The target was a YozE SAM-like domain-containing protein from Streptomyces.

Target sequence: MPKSKSFTAWLKTQADQRSAIGDLARDVSADPDWPSRKGLPGQRDYLEECGAIPAAVDALERAWVQYEAYRAAQQDA

Starting nanobody (VHH), numbered sequentially along the chain: QLQLVESGGGLVQAGGSMRLSCAASRNSNFRAMGWHRQAPGKQRELVAKIFWSTTEYADSVKGRFTISRDNTKNTVYLQMNSLKVEDTAVYYCAAYDGSEGEDYWGQGTQVTVSS

Here is the predicted structure of the unmutated complex.
């Protein structure tokens, strides 16, 4: 019974990276209001409502691309 | 009754440094805060903004100014190095409540850079 992580659970495993995605992971981990169960559109809307800088939104979008690759790899295995 | 209170402004010689501080009057936990400035006869312009750990700077201050905030997320700082006469302005602290919410502004602090 294969199980893949949710986006937010997967993202938190990236918190040790020295990268924009690592910064995002650490920031998301520190935000109790993060909408962990929404997809990219809902999470993007959340960031924009919070006054996000374009670089933060770009990091979210890139993280979703990496997450989709992770999910695809889990399904193939 | 949220208030933003700036401090640290004043007179400095060109090439010098100055640090501005801005504190929110209560626990507001804004995710985004920043600094704007307005020189005489000019429009107010963004100087620096911080959202979570992400920062943004006006091109005119990159490499010279650094925005940061404390662990409580209620105080934001602007470290200004290598100051130029053209940096002379009233500097305003801002806290942002999203694209459709209200922005909050301090009363401003004067920074004057003399040659």
């Amino acid at each position: 019974m294969p199980k893949s992580k949710s986006f937010t659970a997967w993202l938190k495993t990236q918190a040790d990276q020295r990268s924009a995605i690592g910064d995002l992971a650490r920031d998301v981990s520190a935000d109790p209001d993060w909408p962990s169960r929404k997809g990219l559109p809902g999470q993007r809307d959340y960031l924009e409502e919070c006054g996000a800088i374009p670089a933060a939104v770009d990091a979210l979008e890139r993280a979703w691309v990496q997450y989709e690759a992770y999910r695809a790899a889990q399904q193939d295995a | 009754q949220l208030q933003l209170v700036e401090s640290g402004g004043g007179l400095v010689q060109a090439g010098g440094s100055m640090r501005l501080s801005c504190a929110a009057s209560r626990n507001s936990n804004f995710r985004a805060m920043g600094w704007h400035r307005q020189a005489p006869g000019k429009q107010r312009e963004l100087v620096a903004k911080i959202f979570w750990s992400t920062t943004e700077y006006a091109d005119s201050v990159k490499g010279r100014f650094t925005i940061s905030r404390d662990n409580t997320k209620n105080t934001v700082y602007l470290q200004m190095n290598s100051l130029k006469v053209e940096d002379t302005a009233v500097y305003y602290c801002a806290a942002y409540d999203g694209s459709e919410g209200e922005d909050y502004w301090g009363q401003g602090t004067q920074v004057t850079v003399s040659s």

All structures and changes in binding were predicted by computer rather than measured at the bench.

The first variant, Trp52Tyr, replaced a CDR2 tryptophan that lay against the target's Asp27, Val28, Asp31, Trp34 and Leu47. It was predicted to bind better than the starting nanobody and became the current lead. Tyrosine gave up the contacts with Val28 and Trp34 but added a hydrogen bond to target Asp31. A ring tipped with a hydroxyl probably suited this mix of acidic and nonpolar side chains.

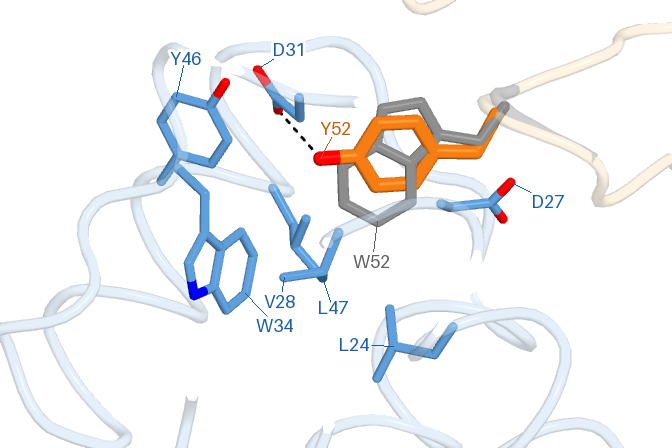
Trp52Tyr, with the old side chain in gray, the new one in orange, and target residues including Asp27, Asp31, Trp34 and Leu47 in blue. Dashes in these pictures mark polar contacts in a single prediction; the description keeps to bonds found in a majority of the models.

Ser53Arg altered the neighboring serine, which hydrogen-bonded to target Asp27 through both backbone and side chain. The variant scored far below the current lead. No reliable bound arrangement emerged, so the cause was uncertain, but arginine may have been too long for the site despite its complementary charge.

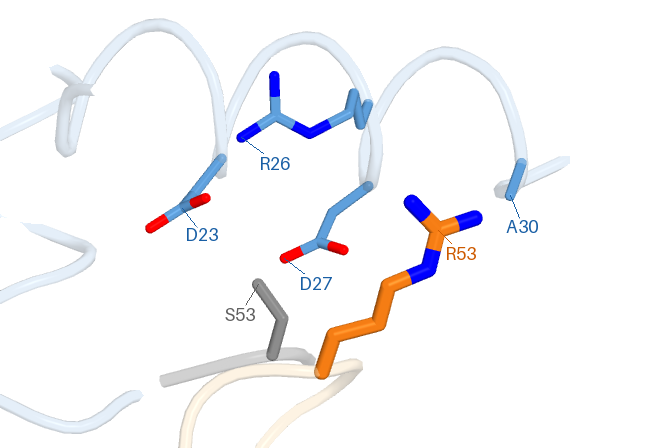
Ser53Arg beside target Asp23, Arg26, Asp27 and Ala30.

Thr55Leu changed a CDR2 residue that only grazed target Ile53. Predicted binding was about the same, and the substitution was not kept. Leucine made equally little contact, suggesting that the extra nonpolar surface had nothing to cover.

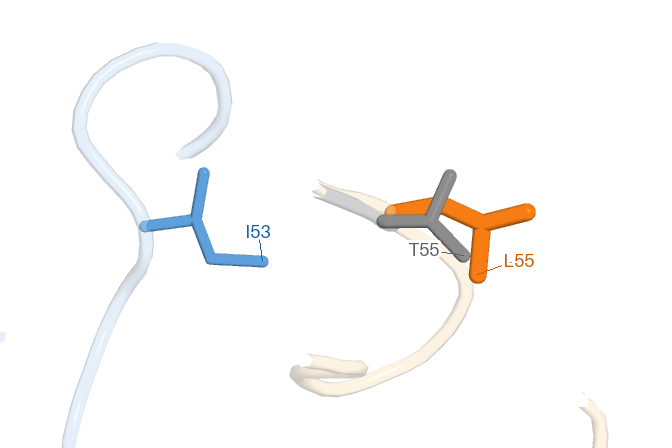
Thr55Leu near target Ile53.

In CDR1, Arg31Tyr removed an arginine that formed salt bridges with target Asp31 and Asp33, hydrogen-bonded to Tyr46 and rested on Cys50. This was computed to be strongly unfavorable. The nanobody could not be placed with confidence, plausibly because a neutral ring could not stand in for a positive charge beside the aspartates.

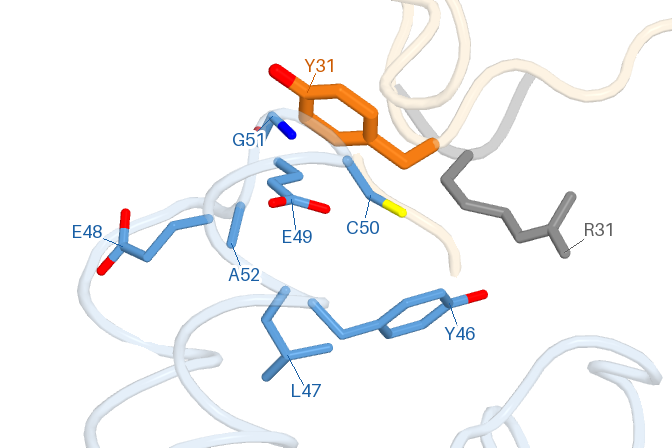
Arg31Tyr laid onto the earlier design's pose, with target residues Tyr46 through Ala52.

Lys49Trp replaced a CDR2 lysine that hydrogen-bonded to the backbone of target Gly51 and leaned on target Ile53. The variant was predicted to bind much worse, and its position on the target was unresolved. A rigid, bulky indole was probably a poor substitute for a flexible chain that could reach the backbone.

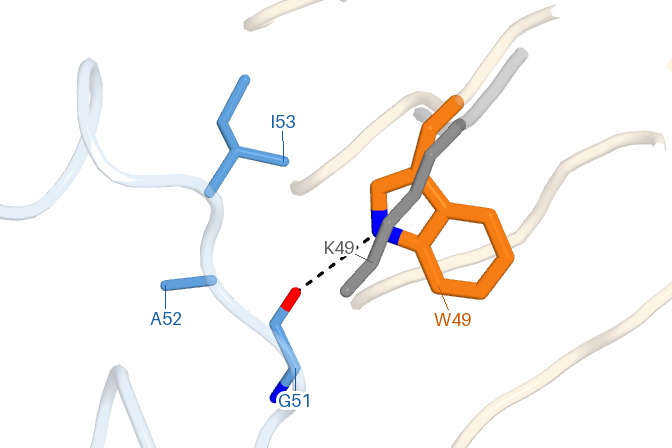
Lys49Trp with target Gly51, Ala52 and Ile53.

Ile50Phe enlarged a CDR2 residue that had only marginal contact with target Ile53. It scored far below the current lead and gave no dependable model of the complex. The old contacts did not explain this, although the ring may have disturbed the nanobody's own packing beneath the loop.

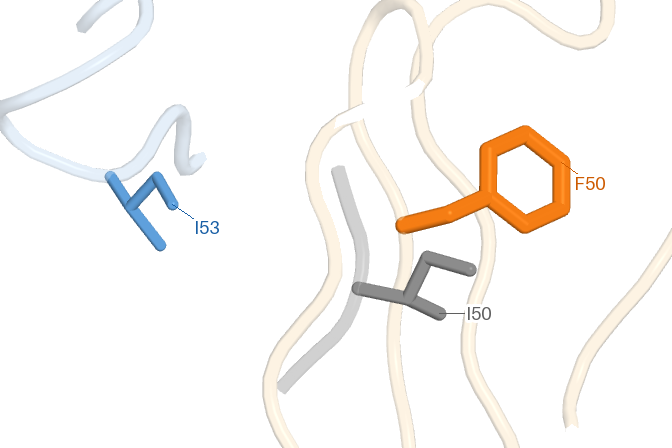
Ile50Phe near target Ile53.

Arg31Lys exchanged one basic side chain for another where the binder's arginine met target Asp31, Asp33, Tyr46 and Cys50. The substitution was computed to be favorable and was carried forward. Lysine kept the salt bridges and the Cys50 contact, lost the hydrogen bond to Tyr46, and settled against target Asp31. Nearby, binder Asn29 gained a hydrogen bond to target Asp33. The shorter cation may have let CDR1 fit the acidic loop more closely.

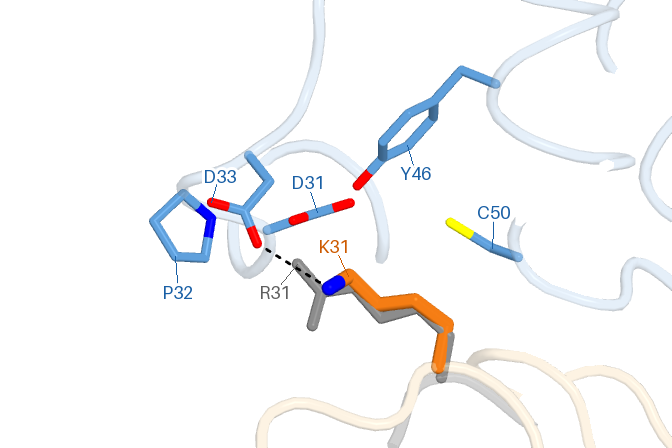
Arg31Lys among target Asp31, Asp33, Tyr46 and Cys50.

Ala32Gly took the methyl group from a CDR1 alanine that sat against target Gly51. Predicted binding was much worse than for the current lead. Glycine made a backbone-to-backbone hydrogen bond with target Cys50, but binder Lys49 and Thr54 both lost their packing against target Ile53. The methyl may have helped hold the nanobody at an angle that kept CDR2 seated.

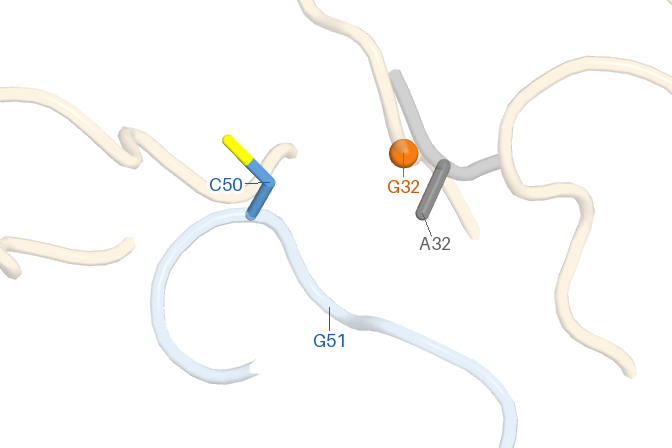
Ala32Gly facing target Cys50 and Gly51.

Tyr96Arg/Gly98Pro changed CDR3, where Tyr96 only brushed target Cys50 and Gly98 shared a backbone hydrogen bond with target Glu49. The pair scored above the current lead, and both substitutions were kept. Arg96 hydrogen-bonded to the backbone of target Glu49 and lay along Cys50 and Gly51, while Pro98 traded the glycine's hydrogen bond for contact with target Cys50. Fuller coverage of this helix end or a stiffer CDR3 could have helped, but neither substitution was tested alone.

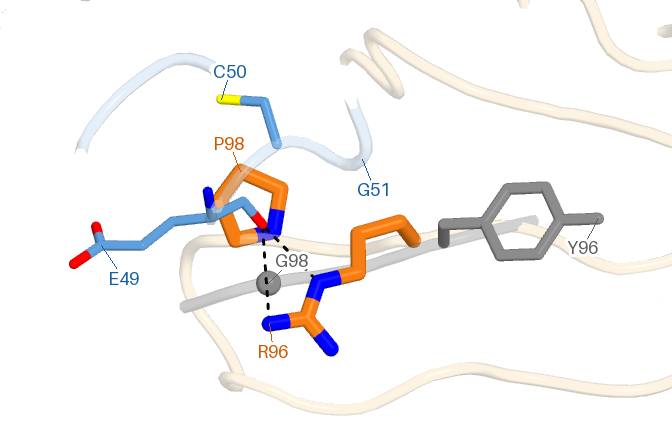
Tyr96Arg/Gly98Pro with target Glu49, Cys50 and Gly51.

Phe51Met replaced the CDR2 ring that nestled among target Leu47, Cys50, Gly51, Ala52, Ile53 and Ala56. It was computed to be highly unfavorable. Of those residues, methionine reached only Ala52 and Ile53, and target Gly51 now packed against binder Lys49 instead of Arg96. A flexible nonpolar chain apparently could not fill this patch as the flat ring had.

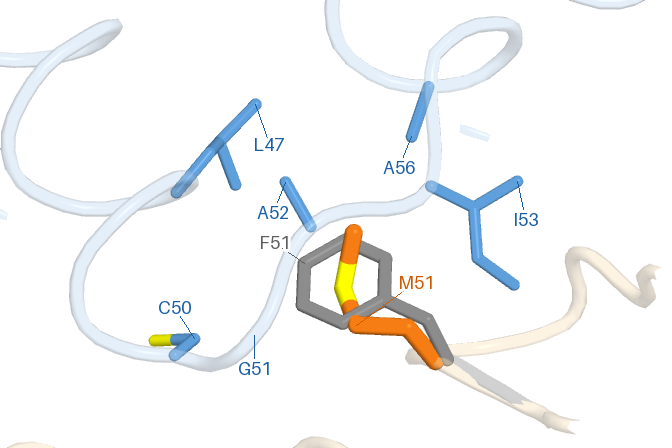
Phe51Met with target Leu47, Cys50 through Ile53, and Ala56.

Phe51Asp/Tyr52Arg put charges in place of that same phenylalanine and the adjacent tyrosine, which touched target Asp27, Asp31 and Leu47. The variant was predicted to bind far worse, with no trustworthy placement on the target. Burying an aspartate in a nonpolar patch would likely be costly, though its effect could not be separated from the arginine's.

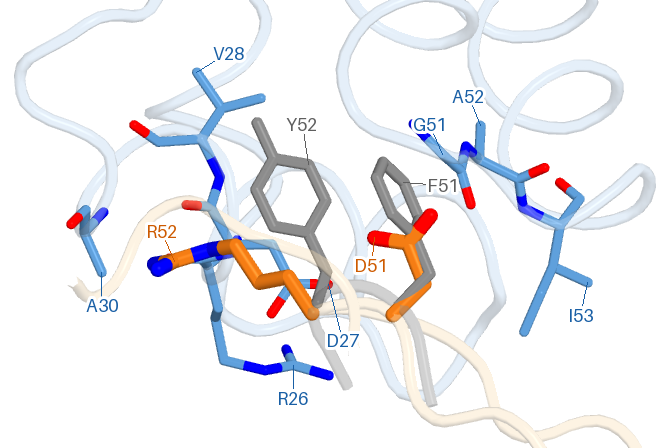
Phe51Asp/Tyr52Arg laid onto the earlier design's pose, with target residues including Asp27, Val28, Gly51 and Ile53.

Phe51Tyr added a hydroxyl to the binder ring that occupied the patch around target Leu47 and Ile53. This variant scored far below the current lead. Tyrosine still touched both residues, but it reached toward target Asp27 and hydrogen-bonded to Asp31, leaving the rest of the patch. Binder Tyr52 shifted from target Leu47 to Ala30, binder Ala32 shifted from target Gly51 to Ile53, and binder Thr54 lost Ile53. Satisfying the hydroxyl seemed to pull the surrounding interface out of register.

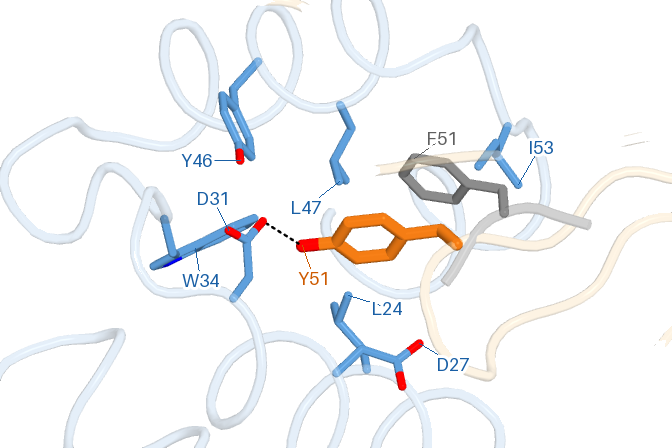
Phe51Tyr among target residues including Asp27, Asp31, Leu47 and Ile53.

Asn29Ile/Tyr52Trp replaced two hydrogen-bonding binder residues, Asn29 paired with target Asp33 and Tyr52 with target Asp31. The combination was computed to be unfavorable. Isoleucine made no consistent target contact, while tryptophan spread over target Leu24, Asp27, Val28, Asp31, Trp34 and Leu47 without a hydrogen bond. The result agreed with the earlier preference for tyrosine, but left the contribution of Asn29Ile unknown.

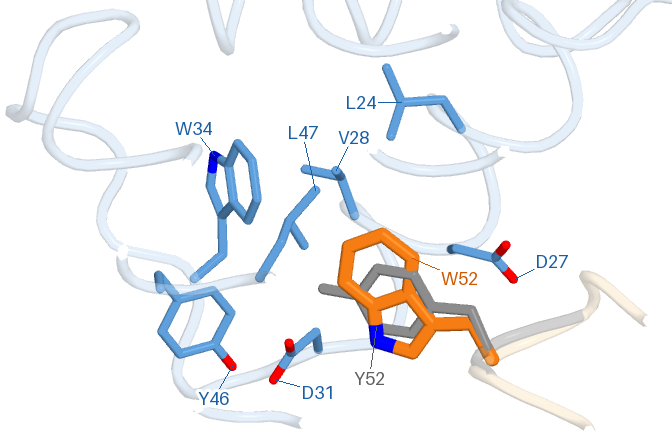
The Tyr52Trp substitution with target residues including Leu24, Asp27, Asp31, Trp34 and Leu47.

Lys31Asp/Ser53Met reversed the binder charge that paired with target Asp31 and Asp33, and removed the serine hydroxyl bonded to target Asp27. The variant was predicted to bind much worse, and the modelled complex was too uncertain to interpret. Repulsion between aspartates and the loss of a small polar side chain were both plausible causes.

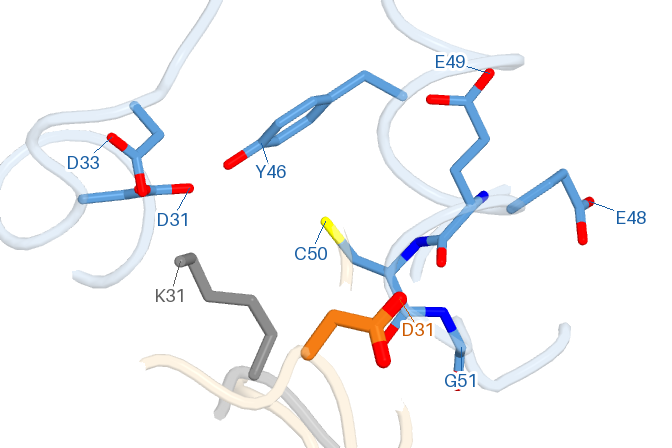
The Lys31Asp substitution laid onto the earlier design's pose, with target residues including Asp31, Asp33, Tyr46 and Cys50.

Tyr52Lys placed a cation where the binder's tyrosine lay against target Asp27, Asp31 and Leu47 and donated a hydrogen bond to Asp31. It scored far below the current lead. Lysine stayed against both aspartates and formed a salt bridge with Asp31, but lost Leu47. Binder Phe51 and Arg96 also came off target Gly51, and binder Lys31 stopped packing against target Asp31. New contacts from binder Ala32 to target Cys50 and binder Thr54 to target Ala56 did not compensate, suggesting that the ring mattered more than added charge.

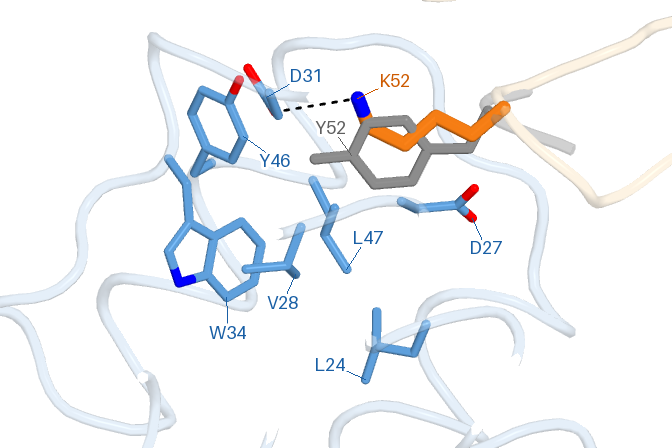
Tyr52Lys with target residues including Asp27, Asp31, Trp34 and Leu47.

Glu56Trp replaced a CDR2 glutamate that rested against target Ile53. The substitution was computed to be roughly neutral, and the current lead was retained. Tryptophan touched the same residue and found no other partner, so this position probably lay at a tolerant edge of the interface.

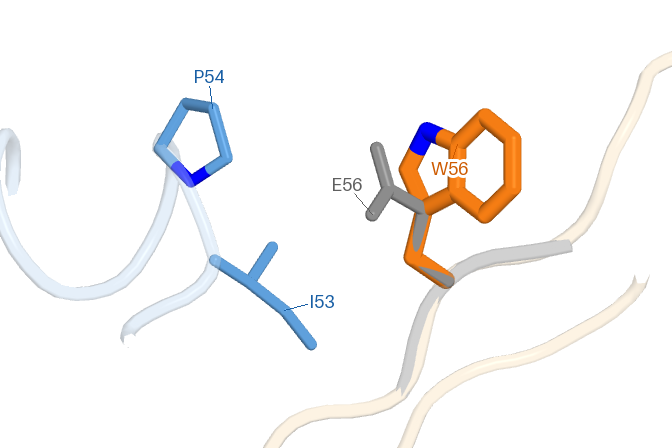
Glu56Trp beside target Ile53 and Pro54.

Thr55Val swapped a hydroxyl for a methyl on the binder threonine that skimmed target Ile53. It scored about level with the current lead and was not adopted. Valine remained at the fringe of the contact, as leucine had, suggesting that polarity here made little difference.

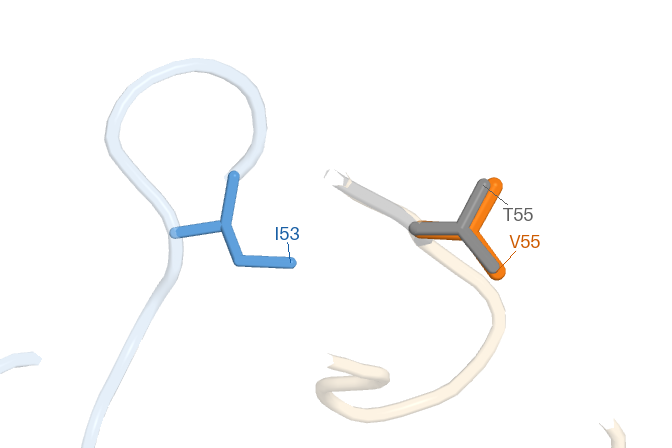
Thr55Val near target Ile53.

Ser53Gln lengthened the polar binder residue whose backbone and hydroxyl both engaged target Asp27. Binding was predicted to be far worse. Glutamine retained a side-chain hydrogen bond to Asp27, but the backbone bond disappeared. Taken with the arginine and methionine variants, this suggested that the loop needed a short side chain to approach the target helix.

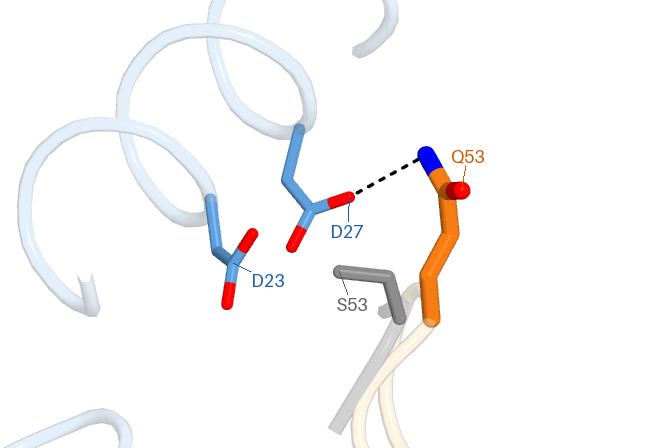
Ser53Gln facing target Asp23 and Asp27.

Tyr52Arg/Glu56Asp replaced the binder tyrosine that contacted target Asp27, Asp31 and Leu47, and shortened the glutamate beside target Ile53. The pair was computed to be strongly unfavorable, and no credible bound structure was obtained. The results for Tyr52Lys and Glu56Trw made loss of the ring the likelier cause, although neither of the present substitutions was isolated.

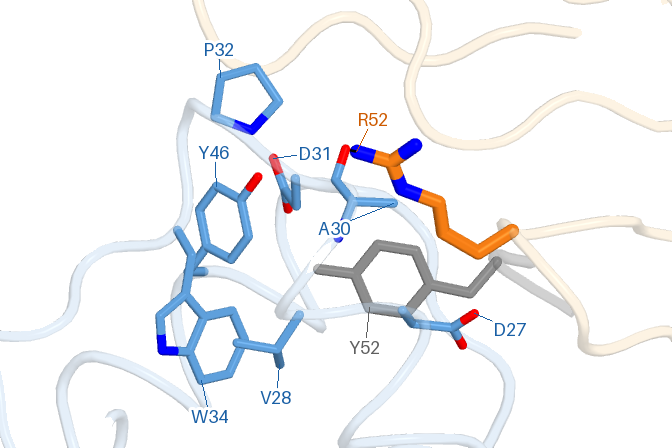
The Tyr52Arg substitution with target residues including Asp27, Asp31, Trp34 and Tyr46.

The best design overall carried Arg31Lys/Trp52Tyr/Tyr96Arg/Gly98Pro. It was predicted to bind far better than the starting nanobody, and its interface was modelled with confidence.

Final sequence: QLQLVESGGGLVQAGGSMRLSCAASRNSNFKAMGWHRQAPGKQRELVAKIFYSTTEYADSVKGRFTISRDNTKNTVYLQMNSLKVEDTAVYYCAARDPSEGEDYWGQGTQVTVSS

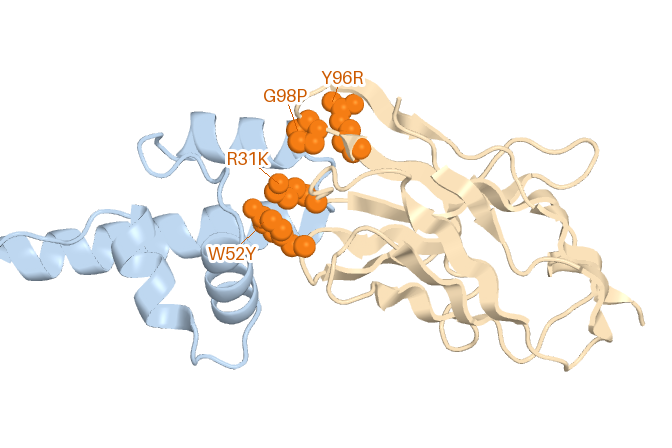
The whole final complex, with the target in pale blue, the binder in pale orange, and the side chains that differed from the start as orange spheres.

The predictions favored an interface centered on binder positions 51 to 53. Position 51 did best with phenylalanine, a wholly nonpolar ring covering target Leu47, Cys50 through Ile53, and Ala56. Binder position 52 preferred tyrosine, which combined packing against target Leu47 with a hydrogen bond to Asp31. Binder position 53 favored serine, apparently small enough to engage target Asp27 through backbone and side chain together.

Around that center, the predictions favored a positive charge at binder position 31, lysine over arginine, facing target Asp31 and Asp33. They also supported keeping binder Ala32 and Lys49 against the target loop at Gly51, and leaving binder Ile50 in place despite its slight contact. In CDR3, Arg96 and Pro98 were favored as a pair over target Glu49 through Gly51. Binder positions 55 and 56 accepted the substitutions tried singly, without benefit.

The changes to avoid, by these predictions, were extra bulk at binder positions 49, 50 and 53, glycine at 32, loss of the positive charge at 31, loss of either ring at 51 or 52, and a polar group at 51. Even on this acidic surface, a new hydrogen bond or salt bridge was computed to be a poor trade when it displaced the packing around target Leu47, Gly51 and Ile53.